Student: The target is a Hedgehog/Intein (Hint) domain-containing protein: MPIPDIFQDHHNGLTGPICGGFDVTPDDGSDLAAMTRGVMVSSAGDVAVVLKNGDAIILPGLAPGVIYPVRVARVLATGTTAAGIKGLI

The starting antibody Fv, with heavy (HC) and light (LC) chains each numbered sequentially, is: VH: EVQLVQSGAEVKKPGASVKVSCKASGYTRSYATDHWVRQAPGQGLEWIGGIIRALGTAYYRRKFQGRVTMTADTSTSTVYMELSSLRSEDTAVYYCARDWENDETKRGVIYYWGQGTLVTVSS VL: DVQVTQSPSSLSASVGDRVTITCRSSQSVVNPNGFNYLSWYLHKPGKAPQLLIYDASTRASGVPDRFSGSGSGTDFTLTISSLQPEDFATYYCLQDEHKPHTFGQGTKVEIK

Computed backbone of the complex, before any changes:
Amino acid sequence: MPIPDIFQDHHNGLTGPICGGFDVTPDDGSDLAAMTRGVMVSSAGDVAVVLKNGDAIILPGLAPGVIYPVRVARVLATGTTAAGIKGLI
Amino acid sequence: EVQLVQSGAEVKKPGASVKVSCKASGYTRSYATDHWVRQAPGQGLEWIGGIIRALGTAYYRRKFQGRVTMTADTSTSTVYMELSSLRSEDTAVYYCARDWENDETKRGVIYYWGQGTLVTVSS
Amino acid sequence: DVQVTQSPSSLSASVGDRVTITCRSSQSVVNPNGFNYLSWYLHKPGKAPQLLIYDASTRASGVPDRFSGSGSGTDFTLTISSLQPEDFATYYCLQDEHKPHTFGQGTKVEIK
């Protein structure tokens, strides 16, 4: 039986709590399965991304244990030195 | 209608360096990968590496690591591959190539190719 | 590195023949998005390579219907249903799921 959610009728905006996530395999040639609301890393380093608006940038020096509130469409392998990347939705 | 035009043939001695240019027209996505591929006489195609122009970041196949450098000049729409410490086995036709990205799948596929640049390494 | 092996290395055929070329990858080329990242190229001496098939089975724009691709995971096939005079070339498969990207060794198709 599913666990009851006493907030199930409450909408969740872009700044609301993270409700989902997935492992990211950096890939120069493909978008993520879903546009993120945040990212995390297990090992510190840079994360090269394509943001929702199409800008390509390197997010410098991401630290483990931090949720970074960025809308990411693609995580590029070339230029990414962080490991254990999670996309949060 | 995207065209990739490469610099002309080069003859080099062992130990020298070569820098091949690849000028593009008609393509604007800066995060698509630009690739370099070579074919030695009597051999198949060999992927050397690629660069993402928007970031200036490159990935090199391990056998070329330390001898190859890929760069881009966005103001001239040109990418470069420089190969140093040349050996006779580096004699090959060098191709630049660029991803086309399918709008529906957002998937990059090597589709555009330059005409090739013959690099000959001989004593 | 992922190794990609084509078979045969060369073949001789006549115009109108059905030609089949196989490509085997040492690791799966299936992306997390479900597509097989395996492409086929045609290469003639003195010319740039030309994309024929991408994502295992999708023909590139302008490629004739006689070219078809099939397979999944590690095993792939390019088929030319009725060989034409302009089809004499060397054919390469490419996996681009894993870095480094790797080509098969090539299959030379010659006219009898």

Tutor: All structures and binding outcomes here are computed predictions, with no experiments behind them.

Student: Do HC Y31S, HC T33L and LC N33S together raise, lower or preserve binding?

Tutor: They lower predicted binding. In the baseline, our best design so far, HC Y31 in CDR-H1 rests against target V50, A56 and R74, while HC T33 grazes target D28 and LC N33 grazes target S30. The mutant cannot be placed reliably. Losing the aromatic ring is a plausible cause, though it is not isolated.

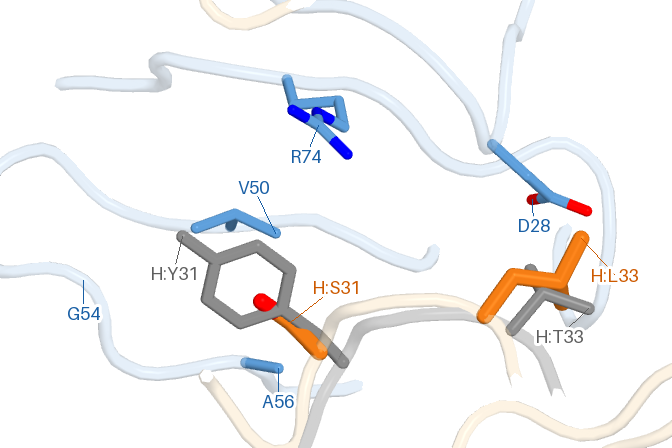
HC Y31S and T33L, with old side chains gray, new ones orange, and target residues including D28, V50 and R74 blue. Throughout, dashed lines are the polar contacts of just the one model drawn; the text follows the consensus of the predictions, so the two can differ.

Student: Do HC I52L and LC Y37I improve recognition?

Tutor: No, predicted recognition is about the same. In CDR-H2, leucine keeps isoleucine's packing against target L76 and T78, though not D28. In CDR-L1, LC Y37 gives up its hydrogen bond to target S30, but LC N31 picks one up, perhaps compensating. The baseline stays.

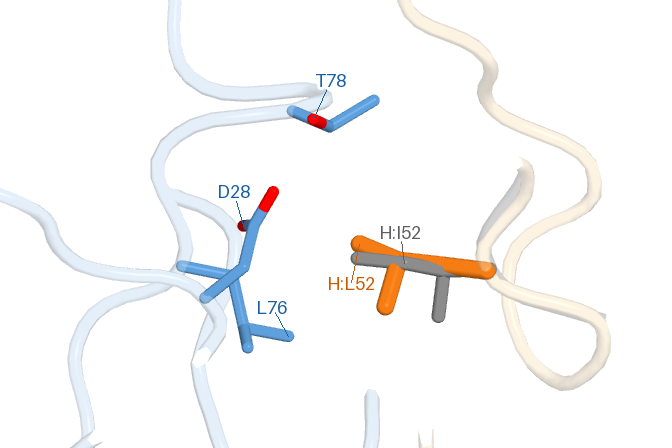
HC I52L beside target D28, L76 and T78.

Student: Does HC Y31M show enhanced affinity over the baseline?

Tutor: No, predicted affinity is diminished. Tyrosine's contacts with target V50, A56 and R74 give way to an uncertain binding mode. This lone mutation suggests that a flexible hydrophobic chain cannot replace the flat ring.

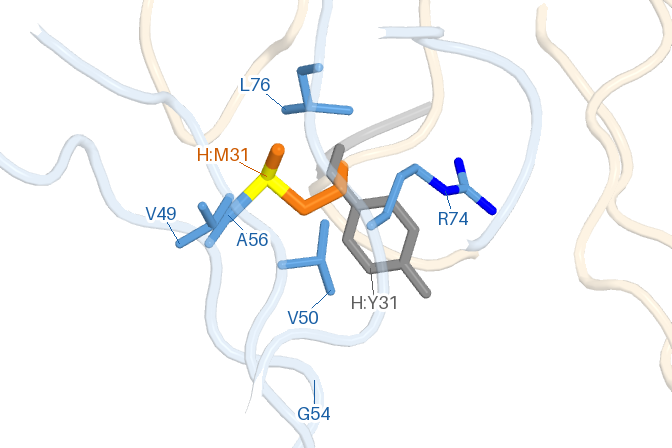
HC Y31M near target V50, A56 and R74.

Student: What do HC Y31D, K106R and R107S do to binding?

Tutor: They are predicted to lower it. In the baseline's CDR-H3, HC K106 lies against target D31 and bonds through its backbone to target R74, while HC R107 brushes target G29 and S30. No dependable complex emerges for the mutant. Replacing the HC Y31 ring with a small charged group could be enough to explain that.

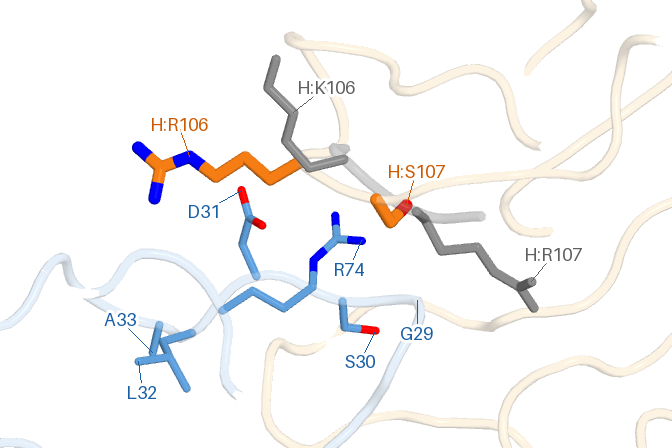
HC K106R and R107S near target G29, S30, D31 and R74.

Student: Is recognition better with HC Y31L and I52N?

Tutor: No, modelled recognition worsens, and the new contacts are uncertain. The ring against target V50 is removed again, and a polar amide replaces the isoleucine against target L76 and T78. Either could undermine hydrophobic packing.

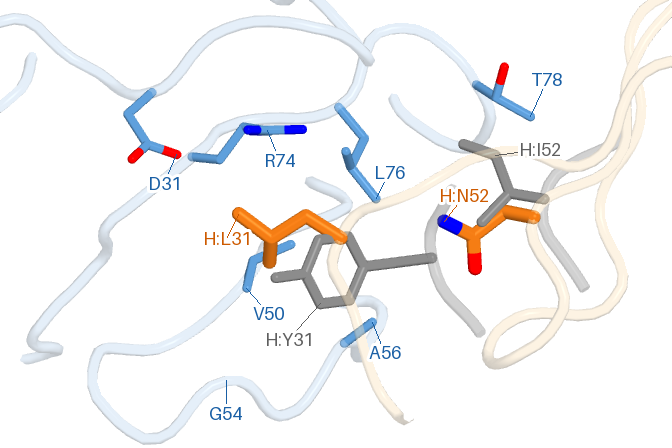
HC Y31L and I52N near target V50, R74, L76 and T78.

Student: Is affinity enhanced by HC I52N, E101Y and K106L?

Tutor: No, expected affinity falls. HC E101 in CDR-H3 forms a salt bridge with target R74, which tyrosine cannot reproduce, and the side chains against target L76 and D31 change too. With no trustworthy placement for the mutant, the blame cannot be divided.

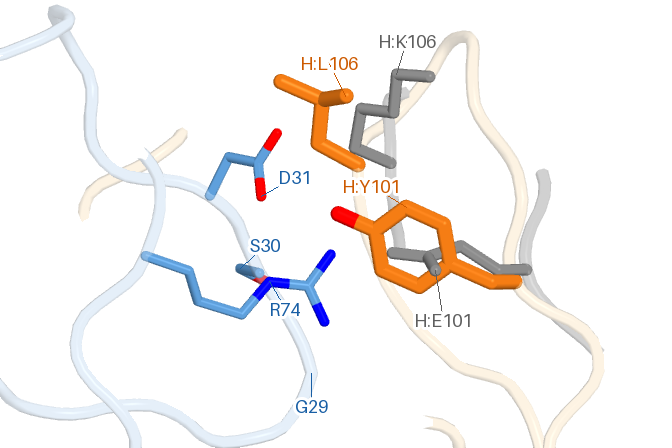
HC K106L and E101Y, overlaid on the baseline's pose, near target G29, D31 and R74.

Student: Do HC L55M, HC E101W and LC K99I raise, lower or preserve binding?

Tutor: They lower computed binding. HC L55 in CDR-H2 normally sits on the target strand at A56, I57 and I58. LC K99 in CDR-L3 pairs with target D28 and hydrogen-bonds to target T78. The mutant has no convincing fit, possibly because it removes the charged partners of target D28 and R74.

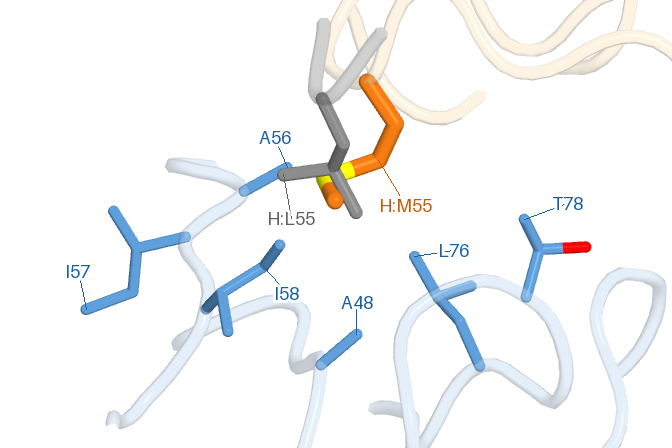
HC L55M near target A56, I57 and I58.

Student: Does HC E101D confer improved recognition?

Tutor: No, predicted recognition is essentially unaffected. The shorter acid still reaches target R74. HC K106 loses its contacts and HC R29 comes near the like-charged target R74, apparently at little net cost. The starting design remains the baseline.

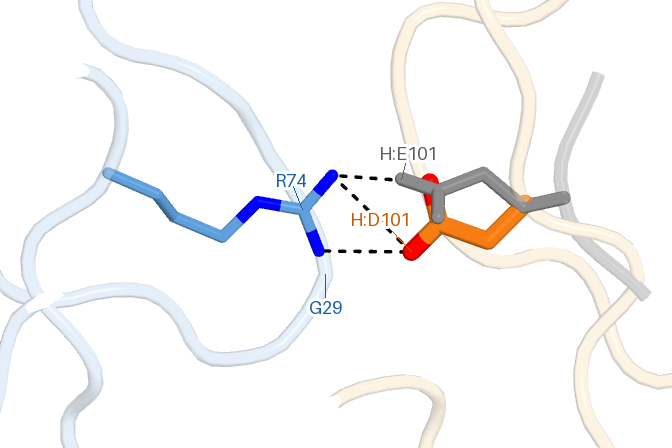
HC E101D beside target G29 and R74.

Student: Does HC A32L show enhanced affinity?

Tutor: Yes, predicted affinity is enhanced, and this becomes the baseline. The CDR-H1 alanine has no stable target contact, and leucine only skims target R74. Elsewhere, hydrogen bonds appear from LC N31 to target S30, LC N33 to the target D31 backbone, and LC Y37 to target D27, while HC Y31 leaves target A56. The larger side chain may act indirectly, by adjusting how the loops sit.

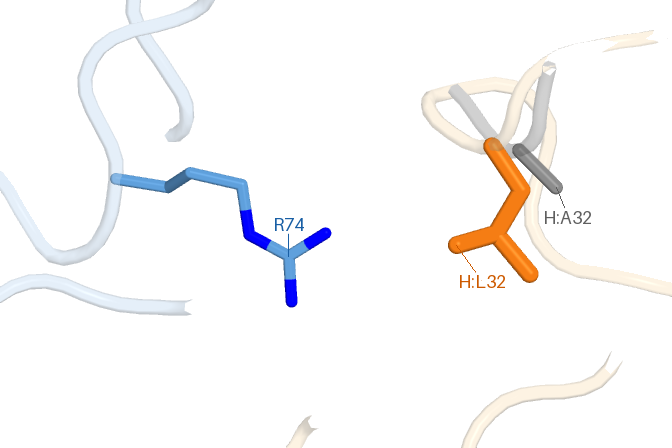
HC A32L beside target R74.

Student: How does binding respond to HC E101M, HC G108Q and LC Y37D?

Tutor: It is predicted to be roughly preserved, so the baseline stays. Methionine forfeits the salt bridge to target R74, and LC D37 puts a like charge beside target D27 in place of tyrosine's hydrogen bonds. In CDR-H3, HC Q108 trades glycine's backbone bond to target G29 for packing there, plus hydrogen bonds to target R74 and the D28 backbone. Those gains may offset the losses.

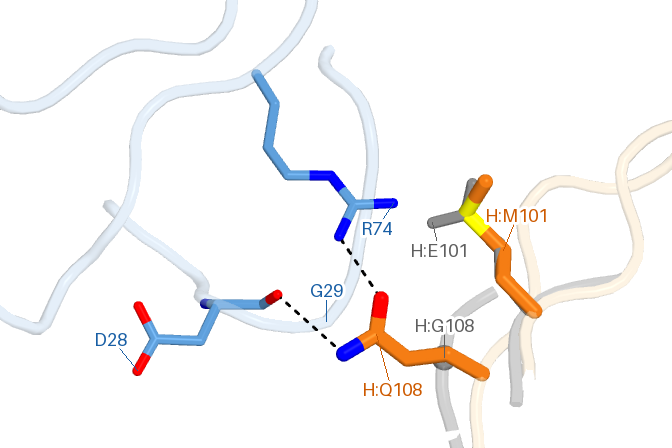
HC G108Q and E101M near target D28, G29 and R74.

Student: Do HC Y31L, I52M and R107M improve recognition?

Tutor: No, predicted recognition becomes far worse. The original residues meet target V50 and R74, L76 and T78, and, lightly, G29. Their replacements cannot be positioned with confidence. This fits the earlier losses on replacing HC Y31, although the other mutations may contribute.

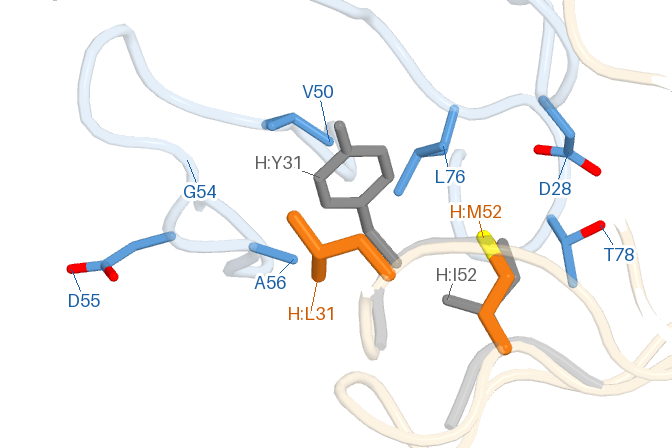
HC Y31L and I52M, overlaid on the baseline's pose, near target V50, L76 and T78.

Student: Does the mutant with HC R53K, HC G108S and LC P32S surpass the baseline's affinity?

Tutor: Yes, modelled affinity is enhanced, and all three carry forward. HC S108 keeps the backbone bond to target G29 and adds packing there, while HC R107 gains a hydrogen bond to that backbone. HC position 53 makes no lasting contact either way. LC S32 loses proline's contact with target T25, and CDR-L1 sheds or rearranges hydrogen bonds. A closer fit around target G29 is a plausible explanation, but no mutation is isolated.

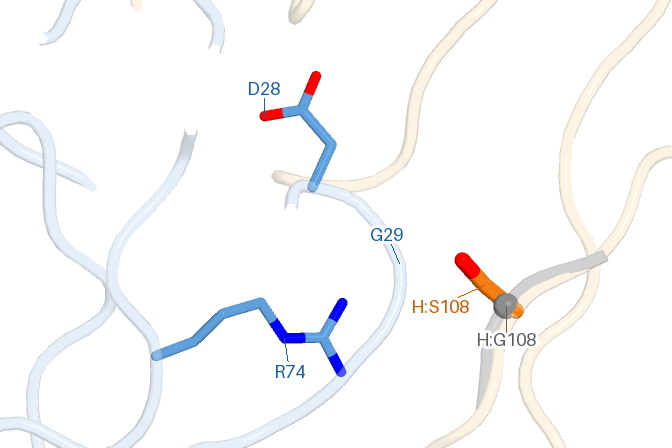
HC G108S near target D28, G29 and R74.

Student: Do HC K106A, HC S108H and LC Y37F raise, lower or preserve binding?

Tutor: They sharply lower predicted binding. Alanine loses lysine's packing against target D31, and phenylalanine lacks the hydroxyl for bonding to target D27. Histidine adds contacts with target D28 and R74, yet the HC E101 salt bridge and the HC R107 bond to target G29 vanish. The rigid ring may displace useful neighbours.

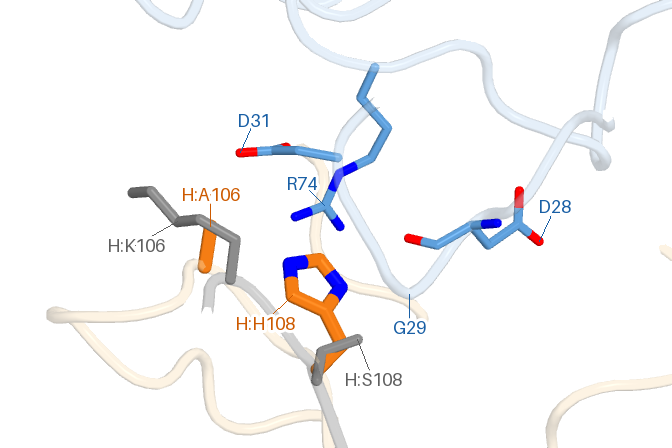
HC S108H and K106A near target D28, G29, D31 and R74.

Student: Do HC L55M and LC N31H confer improved recognition?

Tutor: No, computed recognition worsens. Methionine keeps leucine's strand contacts and also reaches target A48 and L76. Histidine retains the hydrogen bond to target D27 and adds packing there and at T25. However, HC T57 loses its bond to the target T78 backbone, which may outweigh the extra packing.

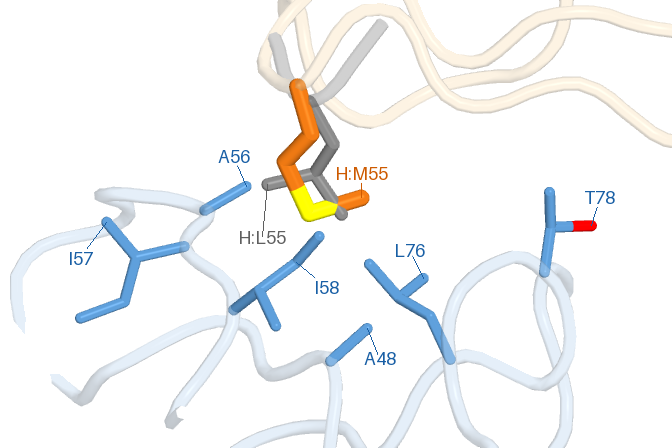
HC L55M near target A48, A56, I57, I58 and L76.

Student: Is affinity enhanced with HC L55E, LC N33F and LC Y37R?

Tutor: No, predicted affinity is greatly diminished, with no reliable bound arrangement. Glutamate brings charge to where leucine meets hydrophobic target A56, I57 and I58, probably a poor match. The LC mutations also replace residues that hydrogen-bond to target S30 and D27, so the cause may be shared.

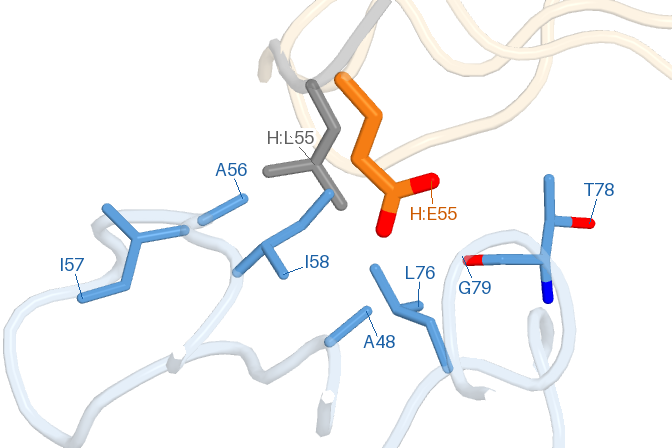
HC L55E near target A56, I57 and I58.

Student: What happens to binding with HC K53R and LC E97R?

Tutor: It is predicted to rise, and both are kept. HC position 53 returns to arginine, still without a stable contact. In CDR-L3, LC E97 has no steady partner, and arginine just brushes target T25. LC N33 gains packing against target A33 but loses its bond to target S30, and LC N31 loses its bond to target D27. These contacts do not clearly explain the gain. Positive charge may suit the acidic target loop, since LC E97 lies near target D27 in the starting design.

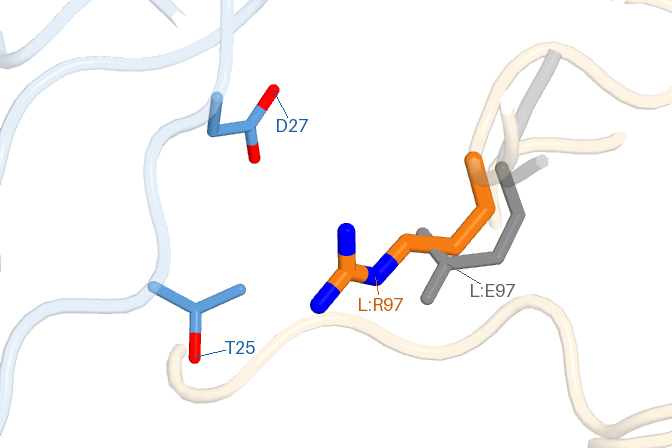
LC E97R near target T25 and D27.

Student: Which design is best overall?

Tutor: The one carrying HC A32L, HC G108S, LC P32S and LC E97R. It has a confidently modelled interface and ranks far above the start in predicted binding. Its sequence is: VH: EVQLVQSGAEVKKPGASVKVSCKASGYTRSYLTDHWVRQAPGQGLEWIGGIIRALGTAYYRRKFQGRVTMTADTSTSTVYMELSSLRSEDTAVYYCARDWENDETKRSVIYYWGQGTLVTVSS VL: DVQVTQSPSSLSASVGDRVTITCRSSQSVVNSNGFNYLSWYLHKPGKAPQLLIYDASTRASGVPDRFSGSGSGTDFTLTISSLQPEDFATYYCLQDRHKPHTFGQGTKVEIK

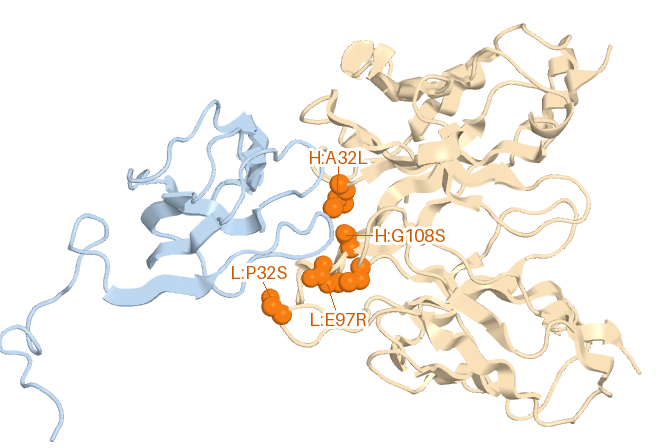
The whole final complex, with the target pale blue, the binder pale orange, and side chains that differ from the start as orange spheres.

Student: So what does this target want from a binder?

Tutor: The predictions favor hydrophobic packing beside a network of polar contacts. For the packing, they favor tyrosine at HC 31 against target V50, isoleucine or leucine at HC 52 against target L76 and T78, and leucine at HC 55 on the target strand from A56 to I58. Leucine at HC 32 helps despite little direct contact.

On the polar side, they favor HC T57 bonding to target T78, LC K99 pairing with target D28, LC Y37 bonding to target D27, and HC K106 lying against target D31. Either acid at HC 101 can pair with target R74, although that bridge is dispensable in the mutant where HC Q108 bonds to R74 instead. A small residue at HC 108 suits target G29, and arginine at LC 97 may complement the acidic loop.

The clearest thing to avoid is replacing HC Y31. Combined mutations also argue, less directly, against asparagine at HC 52, methionine or glutamate at HC 55, and rings at HC 101 or 108. Extra contacts do not ensure better predicted binding when existing hydrogen bonds or salt bridges are lost.